Scientist: The target is the carbapenem biosynthesis protein CpmH from Enterobacterales, possibly just one domain of it.
Target sequence: MKIRLLIALGLLSPLGALAQLSEQDYRQRVQDFFDAEPPLCLGEKQWPVHSPKGDAPWNSGRLHALVDAGLAYATQEGAATVYRLSPIGEKNRRQYGDLCYGRMQVAAVEKIDRVNQELTVVYFTYRLAPLENWAHNRSLRFAFSELDNLVGGMGTTRYSATIRETLGGAAKLQDYPVPVELDY
Starting binder: MDFTIEEAKSMMEFKRKQLKKEIERARRKSGNKDGFEINKNMLRLIKKIIILEEILIKLLKEQ

Computed backbone of the complex, before any changes:
């Protein structure tokens, strides 16, 4: 006499194994991304700069803004104006190899949009912290568009970050956060 | 701060290039769409371009 056992057991569904990330968890993932990035910098790495007399170099407006912000000074050396870093600018170059002004910090999470089980879009505003005092200089902001956008957008410009979540529990930004369209 | 004609042109060129980069980024995020939607970074750039155009027009009239 043969006994048959039904052995359709052993199926373990990992029941609720994935904890839903909270708003604070998503905020922290965005912040971790910014903390891992290099600081925000002007991209002015080559010093001194020689500006020959009679020439209007295409970047002279940037040099004048750097002088107005106290990061550089100009001297007349024969037929040329020579721009050199000030003590403040030199300290910054020694530390970073560039003129760096701050870091992005998440200020507020405004919306979380779960697109599907793998993708979530986080909408947030930011502040700059730390932020150099000279980053507020009007001439510098006028001449350096990325600086102007970042400083001028603190607390008001909404950004979005796309976070991919894996079954292993990893949740990472896919790309650098981007500014979002105007909300009509 | 006063601008020469060449300084105003150069600054305007830099801002136009940055605006093109913002537009390209927005188009890529749109996927298959043939357009883009304006954001605050674009608006800030456009405002500065307009200021530079007004400065340039004024300088050219003084010639």
């Amino acid at each position: 006499m043969k006994i048959r056992l039904l052995i359709a057991l052993g199926l373990l569904s990992p029941l609720g194994a994935l904890a839903q990330l909270s708003e604070q968890d998503y905020r922290q993932r965005v912040q971790d991304f910014f903390d891992a990035e290099p600081p925000l910098c002007l991209g002015e790495k080559q010093w001194p700069v020689h500006s020959p007399k009679g020439d209007a170099p295409w970047n002279s407006g940037r040099l004048h803004a750097l002088v107005d912000a106290g990061l550089a000074y100009a001297t007349q050396e024969g037929a040329a104006t020579v721009y050199r870093l000030s003590p403040i600018g030199e300290k910054n170059r020694r530390q970073y190899g560039d003129l760096c002004y701050g870091r992005m910090q998440v200020a507020a999470v405004e919306k979380i949009d779960r697109v599907n089980q793998e993708l979530t879009v986080v909408y947030f505003t930011y502040r700059l912290a730390p932020l150099e005092n000279w980053a507020h200089n009007r001439s510098l902001r006028f001449a350096f568009s990325e600086l102007d956008n970042l400083v001028g957008g603190m607390g008001t410009t909404r950004y979005s970050a796309t976070i991919r979540e894996t079954l292993g529990g990893a949740a990472k930004l896919q790309d650098y956060p981007v500014p979002v369209e105007l909300d009509y | 701060m006063d601008f020469t004609i060449e300084e105003a042109k150069s600054m305007m060129e830099f801002k136009r290039k940055q605006l093109k980069k913002e537009i390209e980024r927005a188009r890529r995020k749109s996927g298959n769409k043939d357009g883009f939607e304006i954001n605050k970074n674009m608006l800030r750039l456009i405002k500065k371009i307009i200021i530079l155009e007004e400065i340039l027009i004024k300088l050219l009239k003084e010639q």
Every structure and every verdict discussed here is a prediction model's reading of the interface, not a laboratory measurement. Take the first variant: Glu7 to Gly, near the start of the binder's helix 1. How does it compare with the starting design?

Colleague: It scores far below it, so the starting design stays the reference. In the start, the binder's Glu7 hydrogen-bonds to the target's Ser60. With Gly7 the model no longer commits to a placement, so there are no new contacts to trust. A likely reason is that glycine has no side chain to offer and tends to loosen a helix.

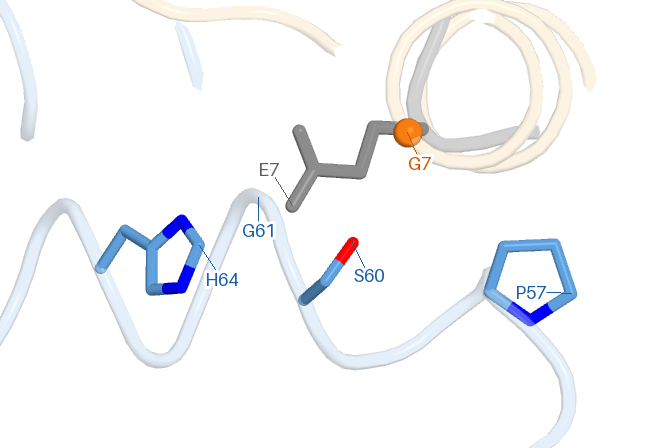
Close-up of Glu7 to Gly, with the old side chain in gray, the new one in orange and the target's Pro57, Ser60, Gly61 and His64 in blue. Here and below, any dashes link polar atoms that lie close in one sampled model; the text goes by what most predictions agree on, which may be fewer bonds.

Scientist: Next, two mutations together: Phe14 to Leu in helix 1, and Lys40 to Tyr at the start of helix 2. What is the effect?

Colleague: A large predicted loss; neither mutation is kept. In the best design so far, still the start, Phe14 lies against the target's Trp58 and Arg62. Lys40 hydrogen-bonds to the backbone of Thr156 and also touches Thr157 and Leu182. The variant gets no reliable pose, so the fate of those contacts is unknown. Tyrosine lacks lysine's positive charge and leucine lacks phenylalanine's ring, but the pair can't be separated.

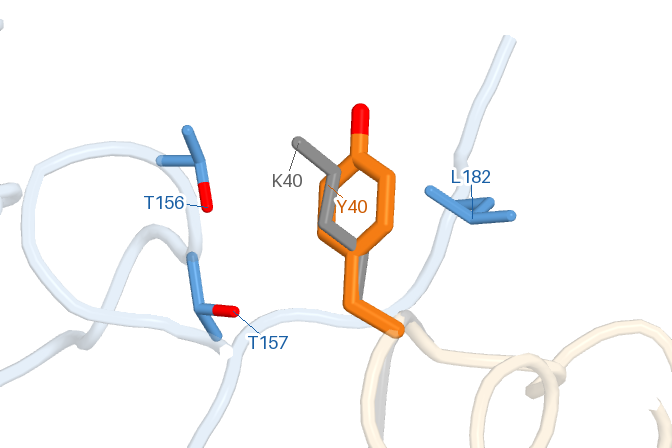
Close-up of Lys40 to Tyr, with the target's Thr156, Thr157 and Leu182.

Scientist: Now four mutations at once: Glu7 to Gln, Ser10 to Asn and Gln18 to Lys in helix 1, plus Leu45 to Met in helix 2. Where does that land?

Colleague: Computed binding goes down sharply, and the starting design remains the best. There, Glu7 bonds to Ser60, and Ser10 packs on Trp58 and hydrogen-bonds to its backbone. Gln18 and Leu45 make only marginal contact, around Ser145. The model can't place this variant with confidence, so nothing shows which of the four matters.

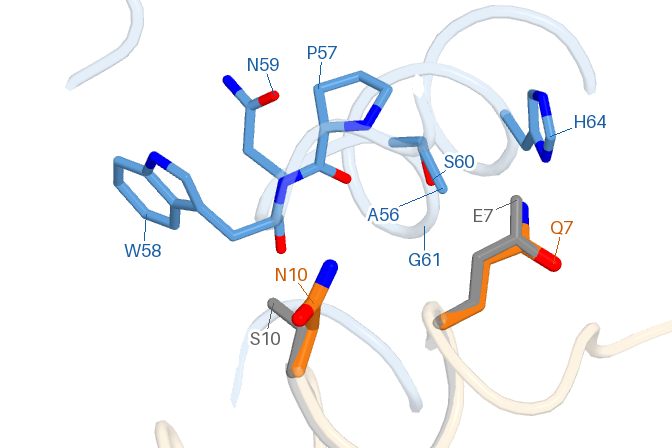
Close-up of Glu7 to Gln and Ser10 to Asn, the variant laid onto the earlier design's pose, with target residues including Pro57, Trp58, Ser60 and Gly61.

Scientist: What about Lys15 to Leu, in the middle of helix 1, combined with Asn41 to Leu, early in helix 2?

Colleague: This one is computed to be strongly unfavorable, so both positions revert. Lys15 normally hydrogen-bonds to the backbone of the target's Phe142 and to Ser145. Asn41 bonds to Tyr159 and packs on Asn149 and Pro179. Leucine's side chain can't hydrogen-bond, so both mutations give up that ability, which probably hurts. Without a dependable pose, their shares remain unknown.

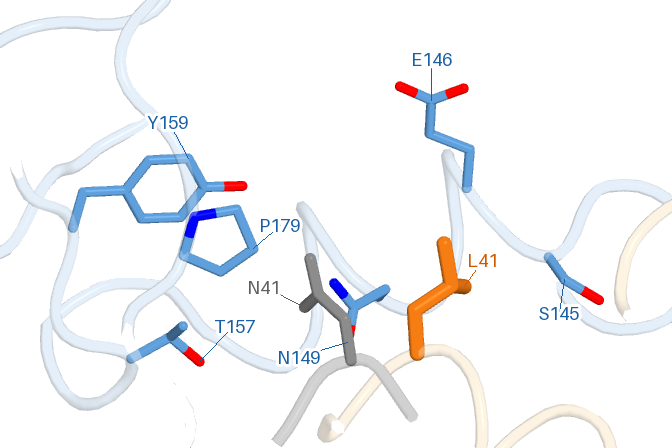
Close-up of Asn41 to Leu, with target residues including Asn149, Tyr159 and Pro179.

Scientist: The next variant pairs Glu37 to Phe, in the loop between the helices, with Leu45 to Trp in helix 2. How does it fare?

Colleague: It scores below the best design so far, a plain loss rather than a collapse, and isn't carried forward. Oddly, the contacts grow. Trp45 packs on Ser145 and Asn149 and hydrogen-bonds to Ser145, where Leu45 had little hold. Phe37 still touches Glu181, as Glu37 did. The contacts don't explain the loss; more of them doesn't guarantee a better prediction.

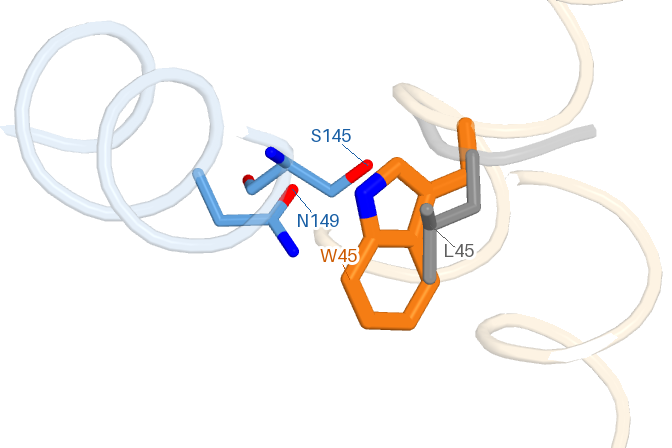
Close-up of Leu45 to Trp, with the target's Ser145 and Asn149.

Scientist: And Asn41 to Ser with Lys48 to Leu, both in helix 2?

Colleague: The modelled interface deteriorates badly, and the starting design stands. Asn41 has its hydrogen bond to Tyr159, while Lys48 forms a salt bridge with the target's Asp148 and packs on Phe142. Leucine has no charge, so it can't keep that salt bridge. That plausibly contributes, though Ser41 changes at the same time and the pose is too uncertain to read.

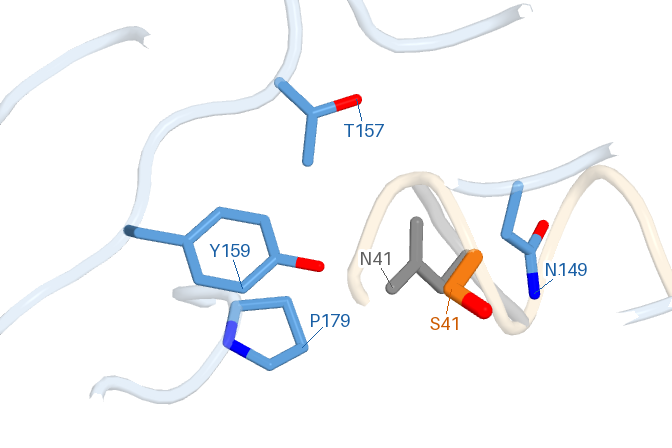
Close-up of Asn41 to Ser, the variant laid onto the earlier design's pose, with the target's Asn149, Thr157, Tyr159 and Pro179.

Scientist: Consider a single mutation, Gln18 to Glu, in helix 1. Does it change the prediction?

Colleague: Hardly at all: it scores level with the best design so far and doesn't replace it. Glu18 gains a hydrogen bond to Ser145, which Gln18 only grazed. Elsewhere, Phe3 loses its contact with Phe142, Arg25 loses Val178 and Leu43 loses Leu182. The local gain may be offset by those losses.

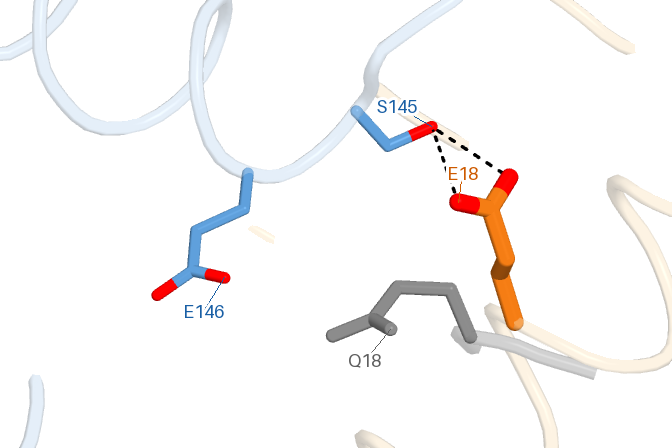
Close-up of Gln18 to Glu, with the target's Ser145 and Glu146.

Scientist: Next come four mutations in helix 1: Glu6 to Asp, Ser10 to Ala, Met11 to Phe and Lys29 to Arg. What do they do to the starting design?

Colleague: They bring a predicted gain, and all four are carried forward in a new best design. Phe11 keeps Met11's contacts with Gly61, Phe142 and Ala143 and adds Trp58. Ala10 gives up the hydrogen bond to Trp58's backbone but packs on Pro57, as does Asp6. Arg29 loses Lys29's contact with Val178. An aromatic ring suits this largely nonpolar patch, a reasonable inference, but the four aren't tested apart.

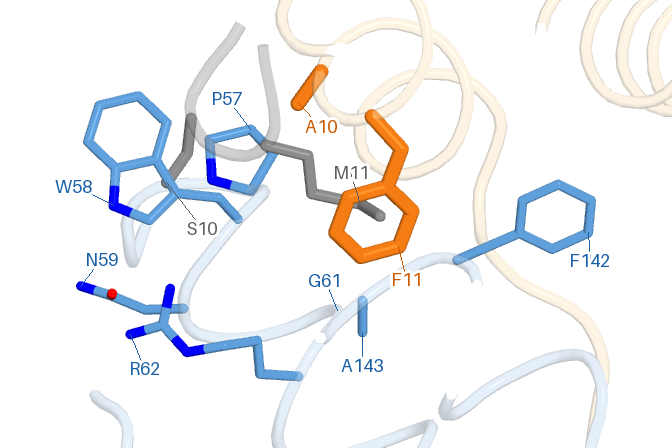
Close-up of Met11 to Phe and Ser10 to Ala, with target residues including Pro57, Trp58, Gly61, Phe142 and Ala143.

Scientist: On that new design, Gln18 to Glu returns, now with Glu37 to Arg in the loop. What happens?

Colleague: Computed binding goes up again, and both mutations are kept. Arg37 packs on the target's Glu181 and Tyr184, where Glu37 had no steady contact in the preceding design. Glu18 again bonds to Ser145. Swapping a negative side chain for a positive one beside Glu181 replaces likely repulsion with attraction. Since Gln18 to Glu alone was neutral on the starting design, Arg37 is the likelier contributor, but this pair doesn't prove it.

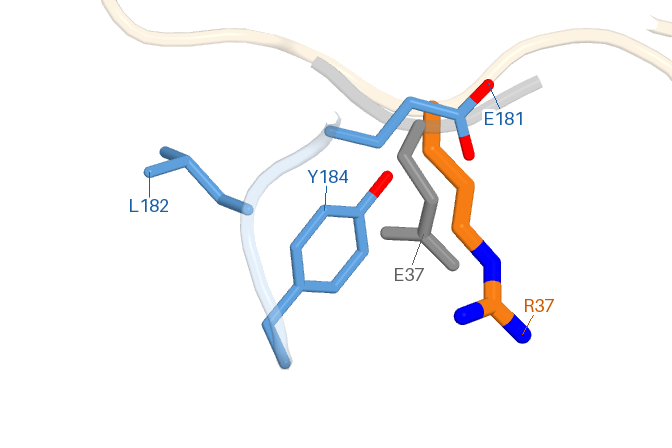
Close-up of Glu37 to Arg, the old binder laid onto the new pose, with the target's Glu181, Leu182 and Tyr184.

Scientist: Now Leu52 to Phe, towards the end of helix 2, alone. Better or worse?

Colleague: Far worse, by prediction, so Leu52 stays. Both side chains pack on the target's Phe142, so the contact itself survives. What disappears lies elsewhere: Met1 loses Ser139, Asp6 loses Pro57 and Glu7 loses its bond to Ser60. The larger ring may be too bulky here and disturb how helix 1 sits.

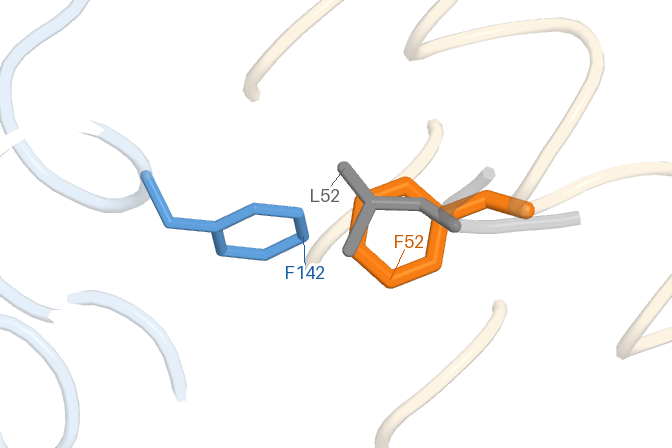
Close-up of Leu52 to Phe, with the target's Phe142.

Scientist: Asn41 to Asp is also a single mutation, and a small one. How is it judged?

Colleague: As a large predicted loss; the best design so far is unchanged. Asp41 still packs on Asn149 but no longer hydrogen-bonds to Tyr159, and Arg44 loses its packing on Asp148. The side chains are nearly the same size, so the added negative charge is the likely problem. Here the mutation stands alone, so the drop belongs to position 41.

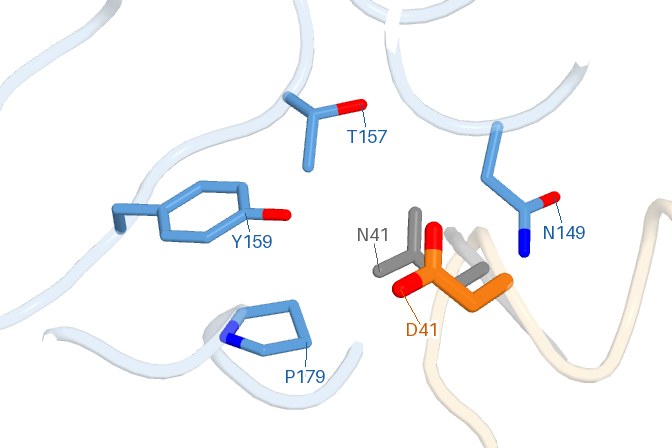
Close-up of Asn41 to Asp, with the target's Asn149, Thr157, Tyr159 and Pro179.

Scientist: Back to position 52, this time Leu52 to Ser. What does the model say?

Colleague: It's a draw, and Leu52 is retained. Ser52 scarcely reaches Phe142, yet Phe3 picks up contacts with Gly61 and Ser139, and Phe11 with Phe142. Those may compensate. Taken with the phenylalanine variant, this suggests that position 52 tolerates a smaller side chain better than a larger one.

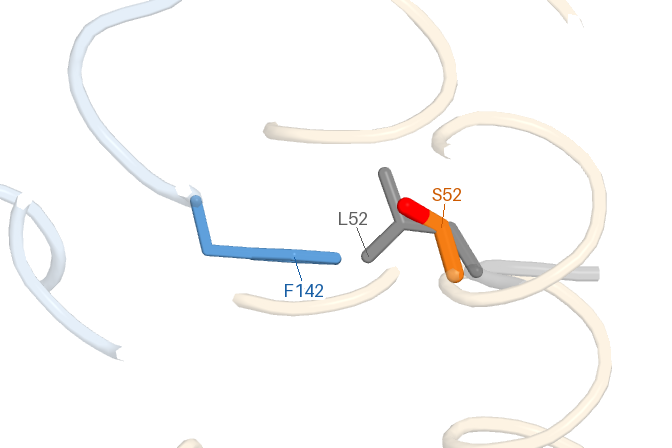
Close-up of Leu52 to Ser, with the target's Phe142.

Scientist: How about Phe3 to Tyr, in the loop ahead of helix 1?

Colleague: It is computed to be unfavorable, a plain loss, and Phe3 remains. Tyr3 still packs on the target's Phe142, while Met1 drops its contact with Ser139. Tyrosine differs only by a hydroxyl, and a polar group against a greasy ring gains nothing visible here. That is a tentative reason, because the main contact looks intact.

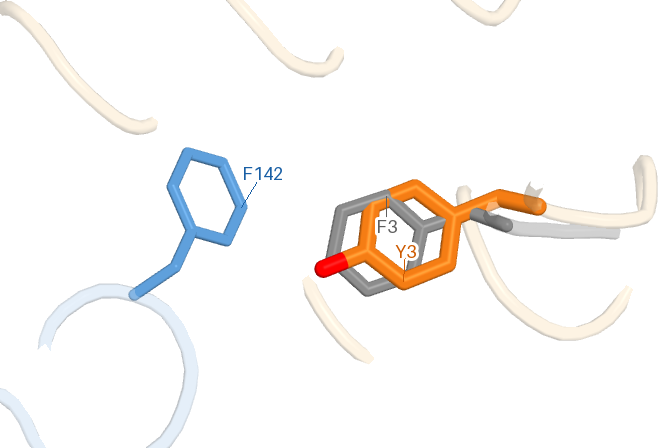
Close-up of Phe3 to Tyr, with the target's Phe142.

Scientist: Position 7 again, with Glu7 to Leu on the current best design. Where does this one come out?

Colleague: Above it, with a plain predicted gain, so Leu7 is carried forward. Glu7 packed on Pro57 and Gly61 and bonded to Ser60; Leu7 keeps only the packing on Pro57. Away from the mutation, Arg44 gains a hydrogen bond to Asn149. The Ser60 bond is evidently dispensable in the model's view, and a nonpolar side chain probably suits Pro57 better than a charged one.

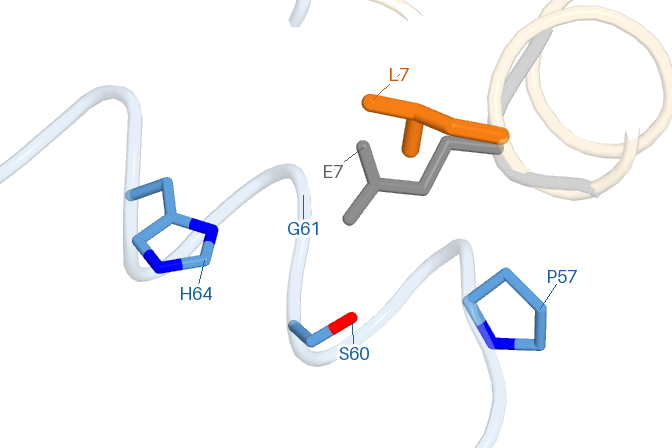
Close-up of Glu7 to Leu, with the target's Pro57, Ser60, Gly61 and His64.

Scientist: Then four neighbors change together: Phe36 to Tyr, Ile38 to Ser and Asn39 to Met in the loop, and Lys40 to Thr where helix 2 begins. What is the verdict?

Colleague: Computed binding falls steeply, and none of the four is kept. In the best design so far, Ile38's backbone hydrogen-bonds with Leu182 and Tyr184, Asn39 packs on Pro179, and Lys40 bonds to Thr156's backbone. Phe36 only brushes Tyr184. The model has no trusted placement for the variant, so it can't say which change does the damage. Threonine is shorter than lysine and uncharged, which may matter.

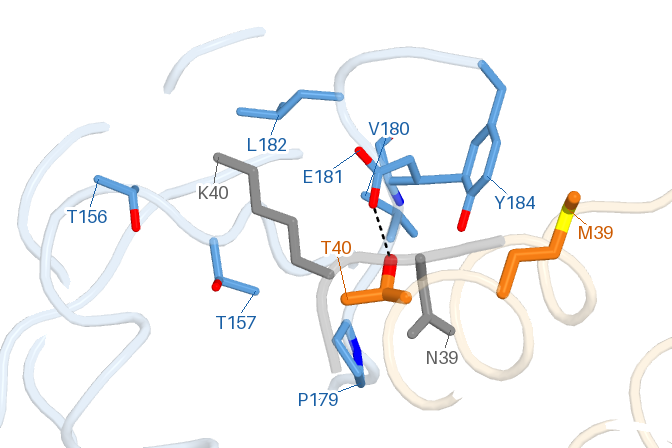
Close-up of Lys40 to Thr and Asn39 to Met, with target residues including Thr156, Thr157, Pro179, Leu182 and Tyr184.

Scientist: What follows from Leu7 to Gln together with Lys15 to Phe, both in helix 1?

Colleague: A predicted loss, plain but not drastic, so Leu7 and Lys15 stay. Gln7 still packs on Pro57. Phe15 still packs on Phe142 but loses both of Lys15's hydrogen bonds, to Phe142's backbone and to Ser145. Lys48 gains hydrogen bonds to the backbones of Arg141 and Phe142, which evidently isn't enough. Losing polar contacts at 15 is a plausible cause, with Gln7 a possible partner.

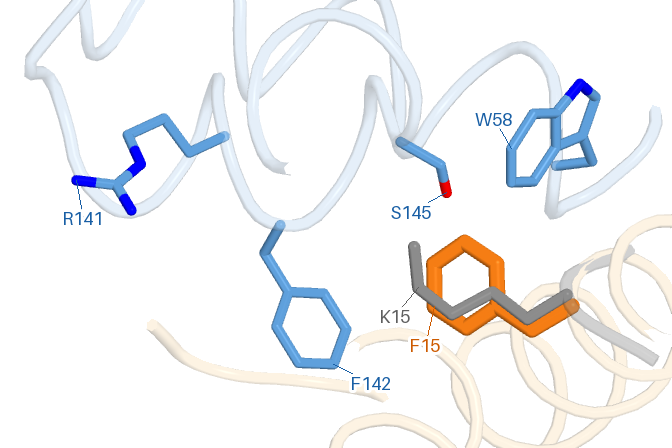
Close-up of Lys15 to Phe, with the target's Trp58, Arg141, Phe142 and Ser145.

Scientist: And four mutations spread across the interface: Phe11 to His, Arg37 to Gln, Asn41 to Glu and Arg44 to Ala?

Colleague: They score far below the best design so far, which is kept. Phe11 packs on Trp58, Gly61, Phe142 and Ala143; Arg37 has a salt bridge with Glu181; Asn41 bonds to Tyr159; Arg44 bonds to Asn149 and to Gly152's backbone. No confident arrangement replaces these. Two positive charges go and a negative one arrives, a poor match for the target's Asp148 and Glu181, but the blame can't be divided.

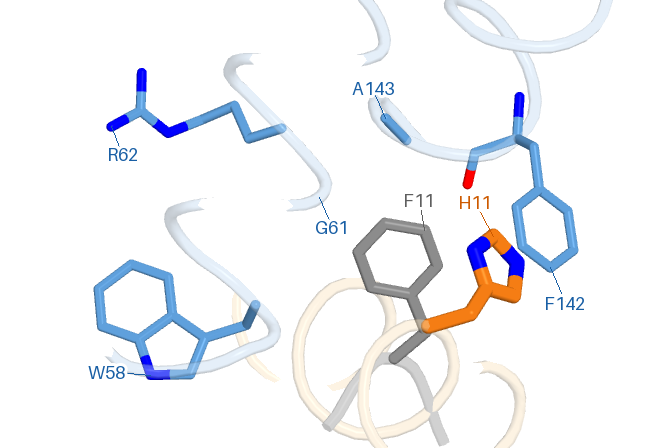
Close-up of Phe11 to His, with the target's Trp58, Gly61, Arg62, Phe142 and Ala143.

Scientist: Which design is the overall best, then?

Colleague: The one that gained Leu7. It differs from the start by Glu6 to Asp, Glu7 to Leu, Ser10 to Ala, Met11 to Phe, Gln18 to Glu, Lys29 to Arg and Glu37 to Arg, and it is predicted to be far better.
Final design: MDFTIDLAKAFMEFKRKELKKEIERARRRSGNKDGFRINKNMLRLIKKIIILEEILIKLLKEQ

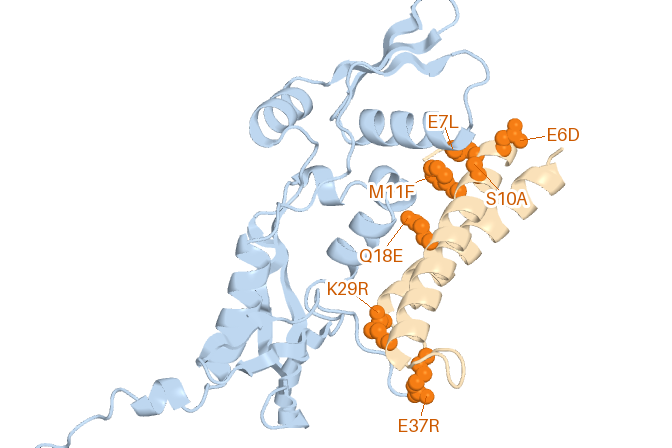
The whole final complex, target in pale blue and binder in pale orange, with the side chains that differ from the start as orange spheres.

Scientist: What does this target want from a binder?

Colleague: The predictions favor a nonpolar face on helix 1 against the target's Pro57, Trp58, Gly61, Phe142 and Ala143. Leucine at 7 is supported by its own test; alanine at 10 and phenylalanine at 11 arrived in a group. Phenylalanine at 3 beats tyrosine. Position 52 should not grow to phenylalanine, though serine does about as well as leucine.

Scientist: And the polar positions?

Colleague: Asn41 is the clearest: aspartate alone costs a lot, and leucine, serine and glutamate all appear in losing combinations. Lysine at 15 and 48 and arginine at 44 supply hydrogen bonds or a salt bridge around Phe142, Ser145, Asp148 and Asn149; replacing them was only tried alongside other changes. Arginine at 37 suits Glu181, with the same caution. Glutamate at 18 reaches Ser145 but is neutral alone. Lys40 and its neighboring loop hold the Thr156 to Tyr184 side, and both variants that change Lys40 lose heavily, again in company.

Scientist: So what is best avoided?

Colleague: Glycine at 7, negative charge at 41 and extra bulk at 52 are the losses pinned to single mutations, along with the milder one from tyrosine at 3. Less certainly, the predictions also disfavor stripping out the positive or hydrogen-bonding side chains of helix 2. And a new contact isn't proof of progress: tryptophan at 45 gained several in a variant that still scored lower.